Side-chain replacements in a nanobody designed against an OmpH-like protein

A largely helical surface on which leucine, alanine and tyrosine lie among glutamines and arginines poses a mixed chemical problem: a binder must cover nonpolar groups without stranding polar and charged ones away from water. The site considered here belongs to an OmpH-like outer membrane protein from Planctomycetota, and the binder is a nanobody (VHH). All structures and outcomes are predictions from a model, and none has been checked by experiment.

Target sequence, possibly a single domain of the protein: MKTQVAAAIAALMTIALVSSPAQAQNAAGANAQKYGVAVIDINYIFKNHANFKASMDAMKTDFQAVEAEVKGKQQQIVKAQEQKKSYQPGSAEFKQLDEQLVKMQAALQVDVTQKRKGLVEREAKIYYDTYVQVDQAIKYYAERQGIGVVLRFNGEGADPNNRESILRSINKAVHFQNKVDITPDVLALLNRQSTATPSTPTRR

Starting binder sequence: QVQLQESGGGLVQAGGSLRLSCAASGNISSLIIMGWYRQAPGKEREFVAAIFGDGSIDYADSVKGRFTISRDNAKNTVYLQMNSLKPEDTAVYYCASIVNGYWGQGTQVTVSS

Numbering is sequential along each chain and follows no antibody scheme. Each round makes replacements in the template, the best design so far, and is judged against it.

In round 1, the binder is changed by Y59F, with no net effect on predicted binding. Binder Tyr59, in CDR2, hydrogen-bonds to target Arg144 through its backbone, and phenylalanine does the same. The hydroxyl takes no part in that bond, which probably explains why it is dispensable. The template keeps tyrosine.

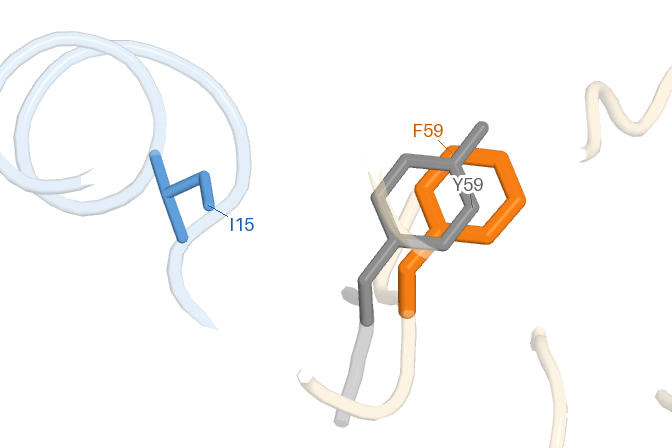
Y59F is shown near target Ile15, with the old side chain gray, the new one orange and the target blue, as in all close-ups. These views use one predicted model apiece and draw its polar contacts as dashes; the text follows the consensus of the predictions, so the two can differ.

In round 2, the predicted effect of N27Q+D58S on binding is strongly negative. Binder Asn27, in CDR1, has no stable target contact, whereas Asp58, in CDR2, hydrogen-bonds to target Tyr140 and forms a salt bridge with target Arg144. The variant cannot be placed reliably on the target. Loss of the carboxylate is the likelier cause, since serine is shorter and uncharged, but neither replacement is tested alone. Both are discarded.

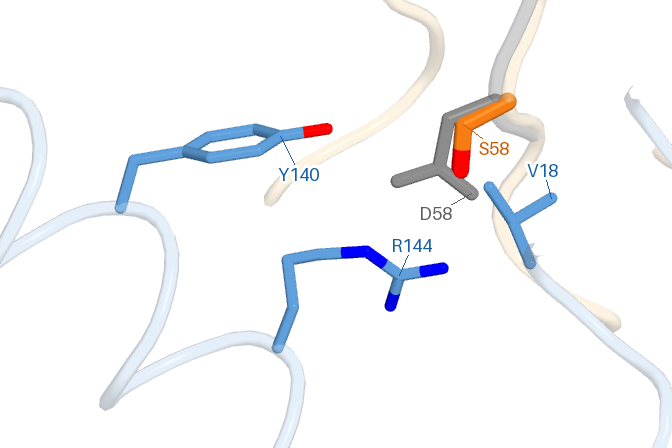
D58S is overlaid on the template pose, with target Val18, Tyr140 and Arg144.

In round 3, the computed effect of L31I+I33V on binding, judged against the template, is an improvement. Binder position 31, in CDR1, makes no persistent contact before or after, and shortening Ile33 to valine gives up packing against target Leu189. The binder shifts, and its CDR3 residue Val99 gains contact with target Gln136. The benefit may come from this repositioning, though it cannot be assigned to either replacement. The variant becomes the template.

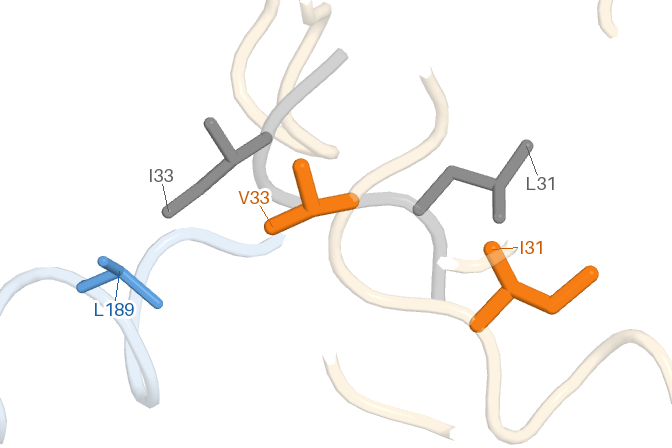
L31I+I33V is shown with target Leu189.

In round 4, modelled binding after G26A+F52D+S56F+V99F moves downward. Binder Phe52, in CDR2, lies against target Tyr140, Leu189 and Arg192, and aspartate trades that packing for a salt bridge to Arg192. The new Phe56 reaches target Tyr140 and Arg192, while Phe99 keeps target Ala137 and exchanges Gln136 for Tyr140 and Leu189. Binder position 26 stays out of contact. In the shifted pose, binder Asp54 meets target Arg192 through a backbone hydrogen bond instead of packing. The added rings may fail to compensate for the one removed, although the effects cannot be separated. The template stands.

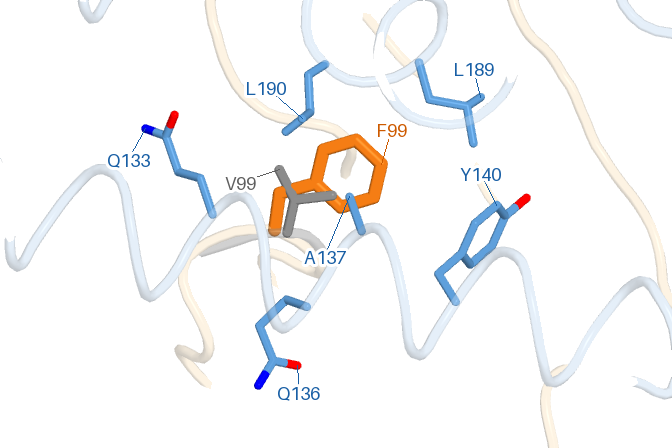
V99F is shown with target Gln133, Gln136, Ala137, Tyr140, Leu189 and Leu190.

In round 5, with G26N+I32L, predicted binding suffers. Both positions lie in CDR1, and 26 again has no lasting contact. Binder Ile32 rests on target Leu190, whereas leucine only grazes target Gln193. The pose moves, taking binder Val99 away from target Gln136 and onto Gln133 and Gln193. Lost nonpolar packing at position 32 is a plausible cause in this template, and the pair is dropped.

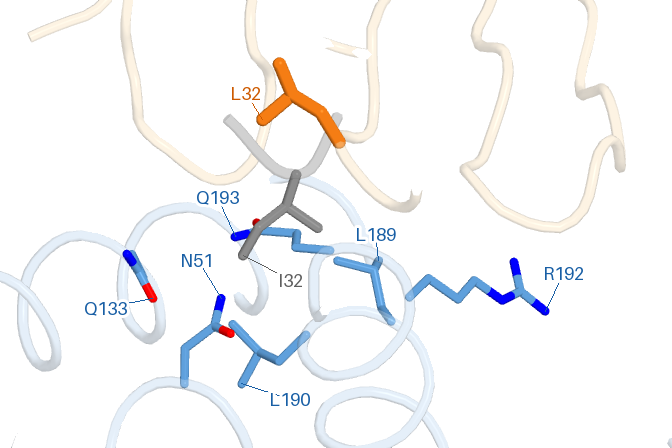
I32L is shown with nearby target residues, including Gln133, Leu190 and Gln193.

In round 6, the binder is changed by F52L+G53Q, and a severe impairment of binding is predicted. In the template, binder Phe52 spans target Tyr140, Leu189 and Arg192, and binder Gly53 makes a backbone-to-backbone hydrogen bond with target Ser194. The variant has no dependable bound arrangement. Leucine may cover this patch less well than a flat ring, and glutamine may also disturb the CDR2 turn. Neither is kept.

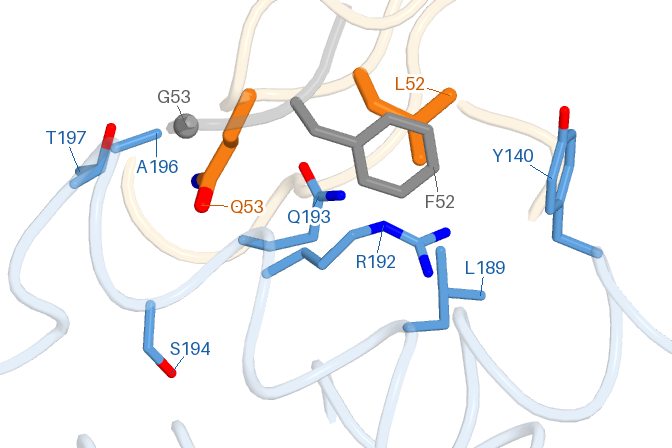
F52L+G53Q is shown with target residues including Tyr140, Leu189, Arg192 and Ser194.

In round 7, the expected effect of I28V+G53K on binding is neutral. Binder position 28, in CDR1, has no regular contact with either side chain. Lysine at binder position 53 loses the backbone bond to target Ser194 and only brushes Gln193. That bond thus seems dispensable, and tolerance of a long side chain here points toward F52L as the larger problem in round 6. The template is unchanged.

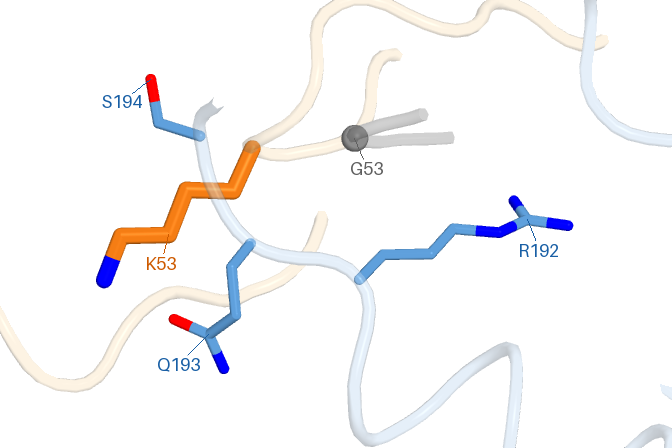
G53K is shown with target Arg192, Gln193 and Ser194.

In round 8, the modelled effect of A50I on binding, judged against the template, is a large reduction. Binder Ala50, in CDR2, sits against target Tyr140, and with isoleucine no well-defined complex emerges. A methyl group apparently fits where a larger, branched side chain would crowd the tyrosine ring. Alanine stays.

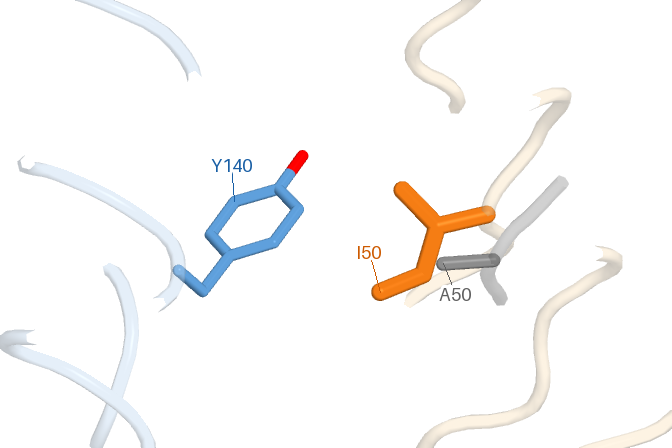
A50I is shown with target Tyr140.

In round 9, computed binding after I32L alone moves sharply downward. Binder Ile32 contacts target Leu190, while the leucine variant finds no convincing position. The side chains are isomers, so the cost in this template presumably lies in shape. The contacts do not explain why the loss exceeds that of round 5. The replacement is set aside.

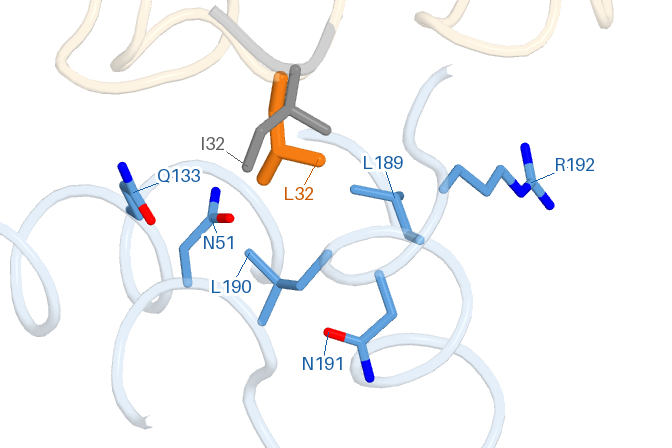
I32L is overlaid on the template pose, with target residues including Gln133, Leu189 and Leu190.

In round 10, with V99L, predicted binding improves. Binder residue 99 packs against target Gln136 and Ala137 both before and after, although the pose shifts. Leucine is longer by a carbon and may fill the space against this helix more fully. The gain belongs to this single replacement, which enters the template.

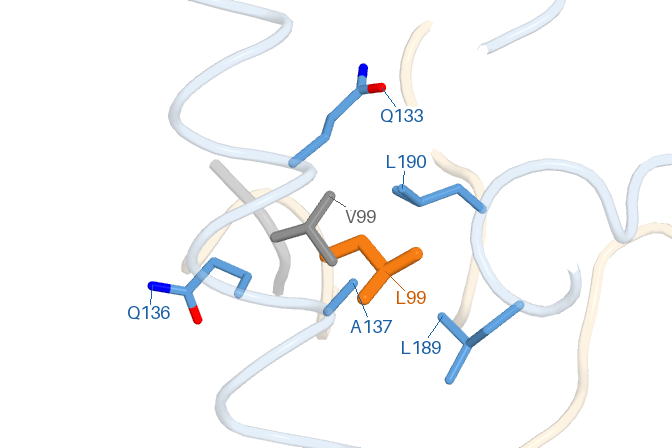
V99L is shown with target Gln133, Gln136, Ala137, Leu189 and Leu190.

In round 11, the binder is changed by I32L+V33I+S56G+N100Q, and the model predicts enhanced binding. Binder Ile32, by now lying against target Gln133 and Gln193, keeps only Gln193 as leucine, while the restored Ile33 gains packing against target Arg192 and Gln193. In CDR2, Gly56 gives up the serine's hydrogen bond to target Arg192, and binder Asp54 forms a salt bridge with that arginine. In CDR3, Asn100 only skims target Val132, Gln133 and Gln136, but the longer glutamine hydrogen-bonds to target Gln193. As the pose shifts, binder Leu99 leaves target Gln136 and gains Leu190 and Gln193.

All four replacements are carried forward, and none can be credited individually. Their joint effect appears to be a closer fit around target Arg192 and Gln193. I32L may be tolerable here because its neighbors have changed and position 32 no longer rests on target Leu190.

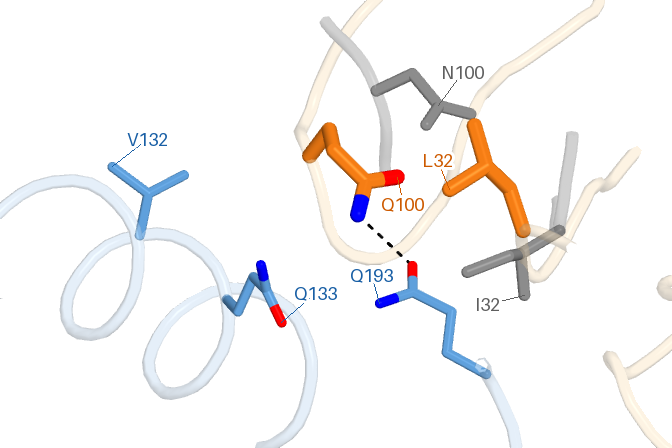
I32L and N100Q are shown with target Val132, Gln133 and Gln193.

In round 12, the computed effect of L32Y+F52L+G53N+L99F on binding is strongly negative. Binder Tyr32 hydrogen-bonds to target Asn51, packs against Gln133 and Gln193, and makes a backbone bond to the latter. Binder Asn53 swaps a backbone bond with target Arg192 for a hydrogen bond to Gln193, and binder Phe99 exchanges target Gln133 for Leu189. Binder Leu52 retains target Arg192 but loses Tyr140 and Leu189. In the altered pose, binder Ile33 moves from target Arg192 and Gln193 to Tyr140, and binder Gln100 loses its hydrogen bond. The new polar contacts seem not to repay these losses, consistent with the other variants lacking Phe52. The template is retained.

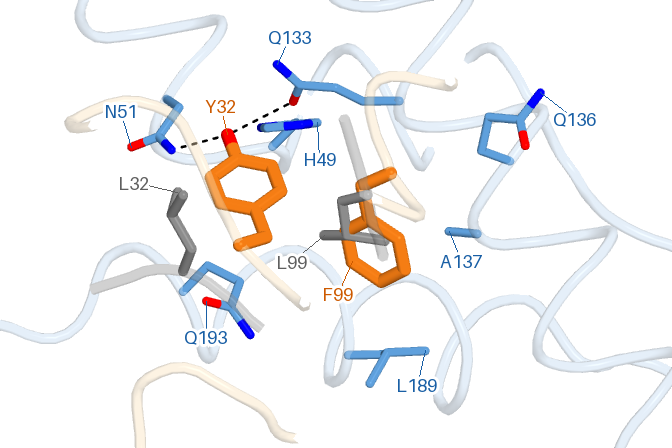
L32Y and L99F are shown with target residues including Asn51, Gln133, Ala137, Leu189 and Gln193.

In round 13, the predicted effect of G56I+I57S on binding, relative to the template, is a large reduction. Little changes at these CDR2 positions: 56 still only grazes target Arg192, and 57 has no settled contact. The binder shifts, however, losing the contacts of its Ile33 and Gly53 with target Arg192 and the bond from its Gln100 to target Gln193. An indirect effect on loop shape is possible. Neither replacement is adopted.

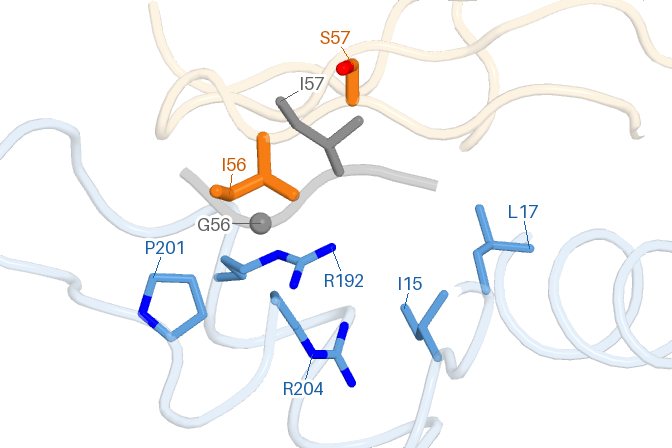
G56I+I57S is shown with target Ile15, Leu17, Arg192, Pro201 and Arg204.

In round 14, modelled binding after D58N+I98L moves steeply downward. Binder Asp58 engages target Tyr140 and Arg144, and binder Ile98, in CDR3, lies against the same tyrosine. The variant yields no trustworthy pose. Asparagine keeps roughly the shape of aspartate without its charge, so this result and round 2 suggest that the salt bridge matters, though altered branching at 98 may contribute. The pair is rejected.

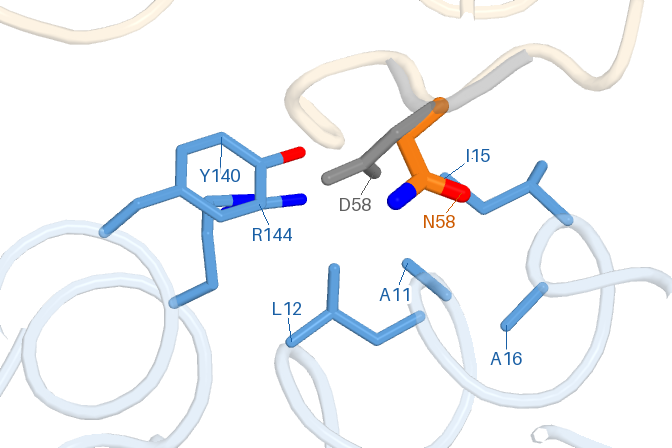
D58N is overlaid on the template pose, with target residues including Tyr140 and Arg144.

In round 15, with I33W+G55F, expected binding suffers greatly. Binder Ile33 fits against target Arg192 and Gln193, while binder Gly55, in CDR2, has no sustained contact. The variant's placement is uncertain. Tryptophan may be too bulky, phenylalanine may distort the turn, or both. The template remains as it was.

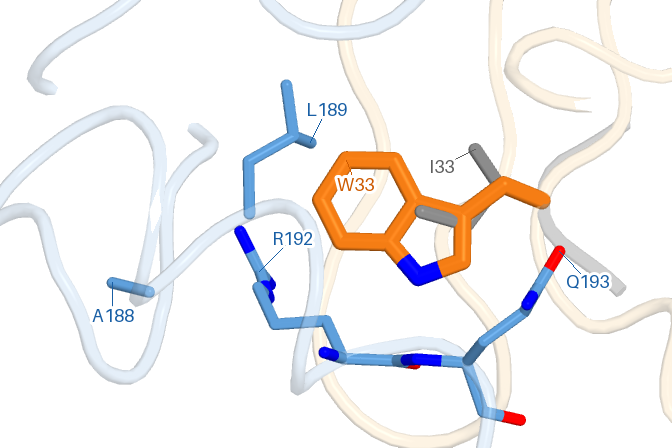
I33W is overlaid on the template pose, with target Ala188, Leu189, Arg192 and Gln193.

In round 16, the binder is changed by G55S, and what follows is a severe impairment of predicted binding. Binder Gly55 has no stable contact to lose, yet the variant cannot be positioned with confidence. The contacts do not account for this result, and glycine is kept.

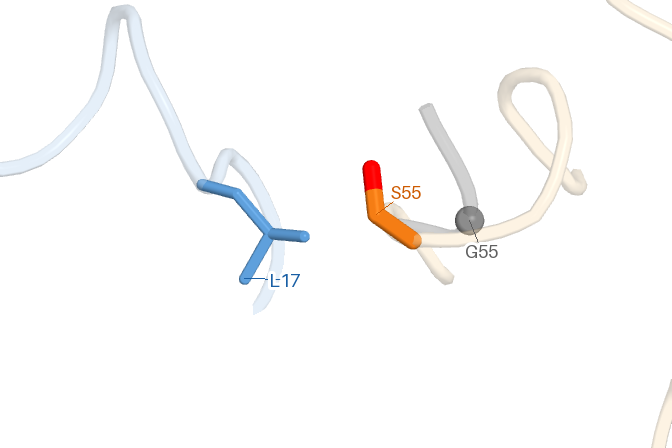
G55S is overlaid on the template pose, with target Leu17.

In round 17, the modelled effect of G55D on binding is neutral. Aspartate, like glycine, makes no consistent contact. Binder Ile33 gains packing against target Leu189, while binder Leu32 loses target Gln193. Since aspartate is tolerated, a strict need for glycine cannot explain round 16. The replacement is not carried forward.

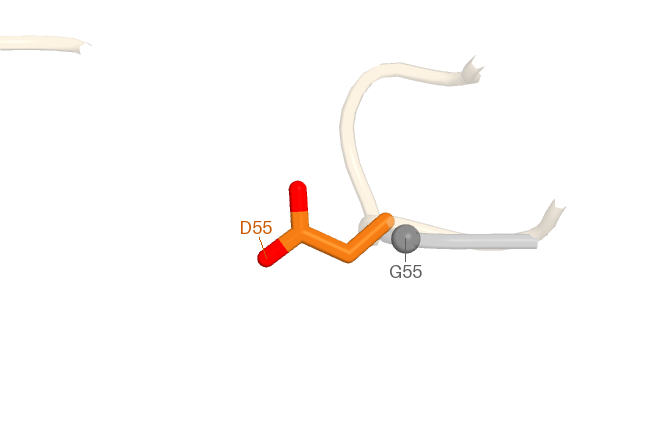
G55D is shown, with no target residue near enough to be drawn.

The best design overall is that of round 11, which differs from the start by L31I+I32L+S56G+V99L+N100Q. Its predicted binding is far better than that of the starting design, and its interface is modelled with moderate confidence.

Final binder sequence: QVQLQESGGGLVQAGGSLRLSCAASGNISSILIMGWYRQAPGKEREFVAAIFGDGGIDYADSVKGRFTISRDNAKNTVYLQMNSLKPEDTAVYYCASILQGYWGQGTQVTVSS

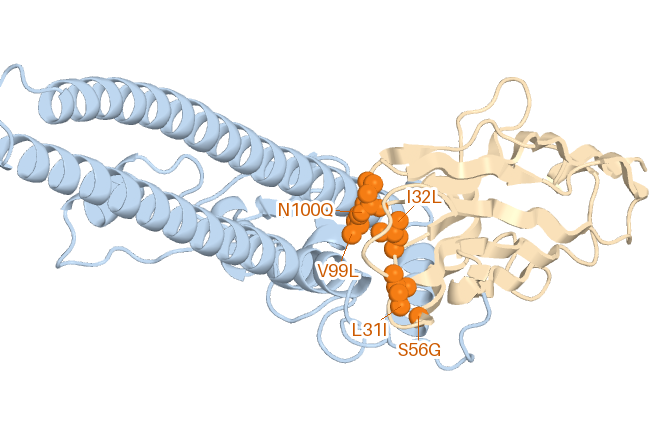
The whole final complex is shown with the target pale blue, the binder pale orange and side chains that differ from the start as orange spheres.

The predictions favor a binder that surrounds target Tyr140 with nonpolar side chains and offers carboxylates to the nearby arginines. Binder Phe47, in the framework, joins Ala50, Phe52 and Ile98 around the tyrosine. Binder Asp58 bonds to target Tyr140 and Arg144, the backbone of binder residue 59 also holds Arg144, and binder Asp54 pairs with target Arg192. A small side chain at 50 is supported by a single replacement, whereas the aromatic ring at 52 and the negative charge at 58 are inferred from combined ones. Around target Ala137, Leu190 and Gln193, the favored binder has leucine at 99, the only improvement traced to one replacement, accompanied by aliphatic residues at 32 and 33 and a hydrogen-bonding glutamine at 100.

The predictions argue against bulk at binder position 50, serine at 55, and combinations that remove Phe52, neutralize Asp58, or put large hydrophobic side chains at 56 or aromatic ones at 32, 33 or 99. Added hydrogen bonds and salt bridges do not by themselves ensure better predicted binding, and the choice between isoleucine and leucine at 32 appears to depend on the surrounding residues and the pose they produce.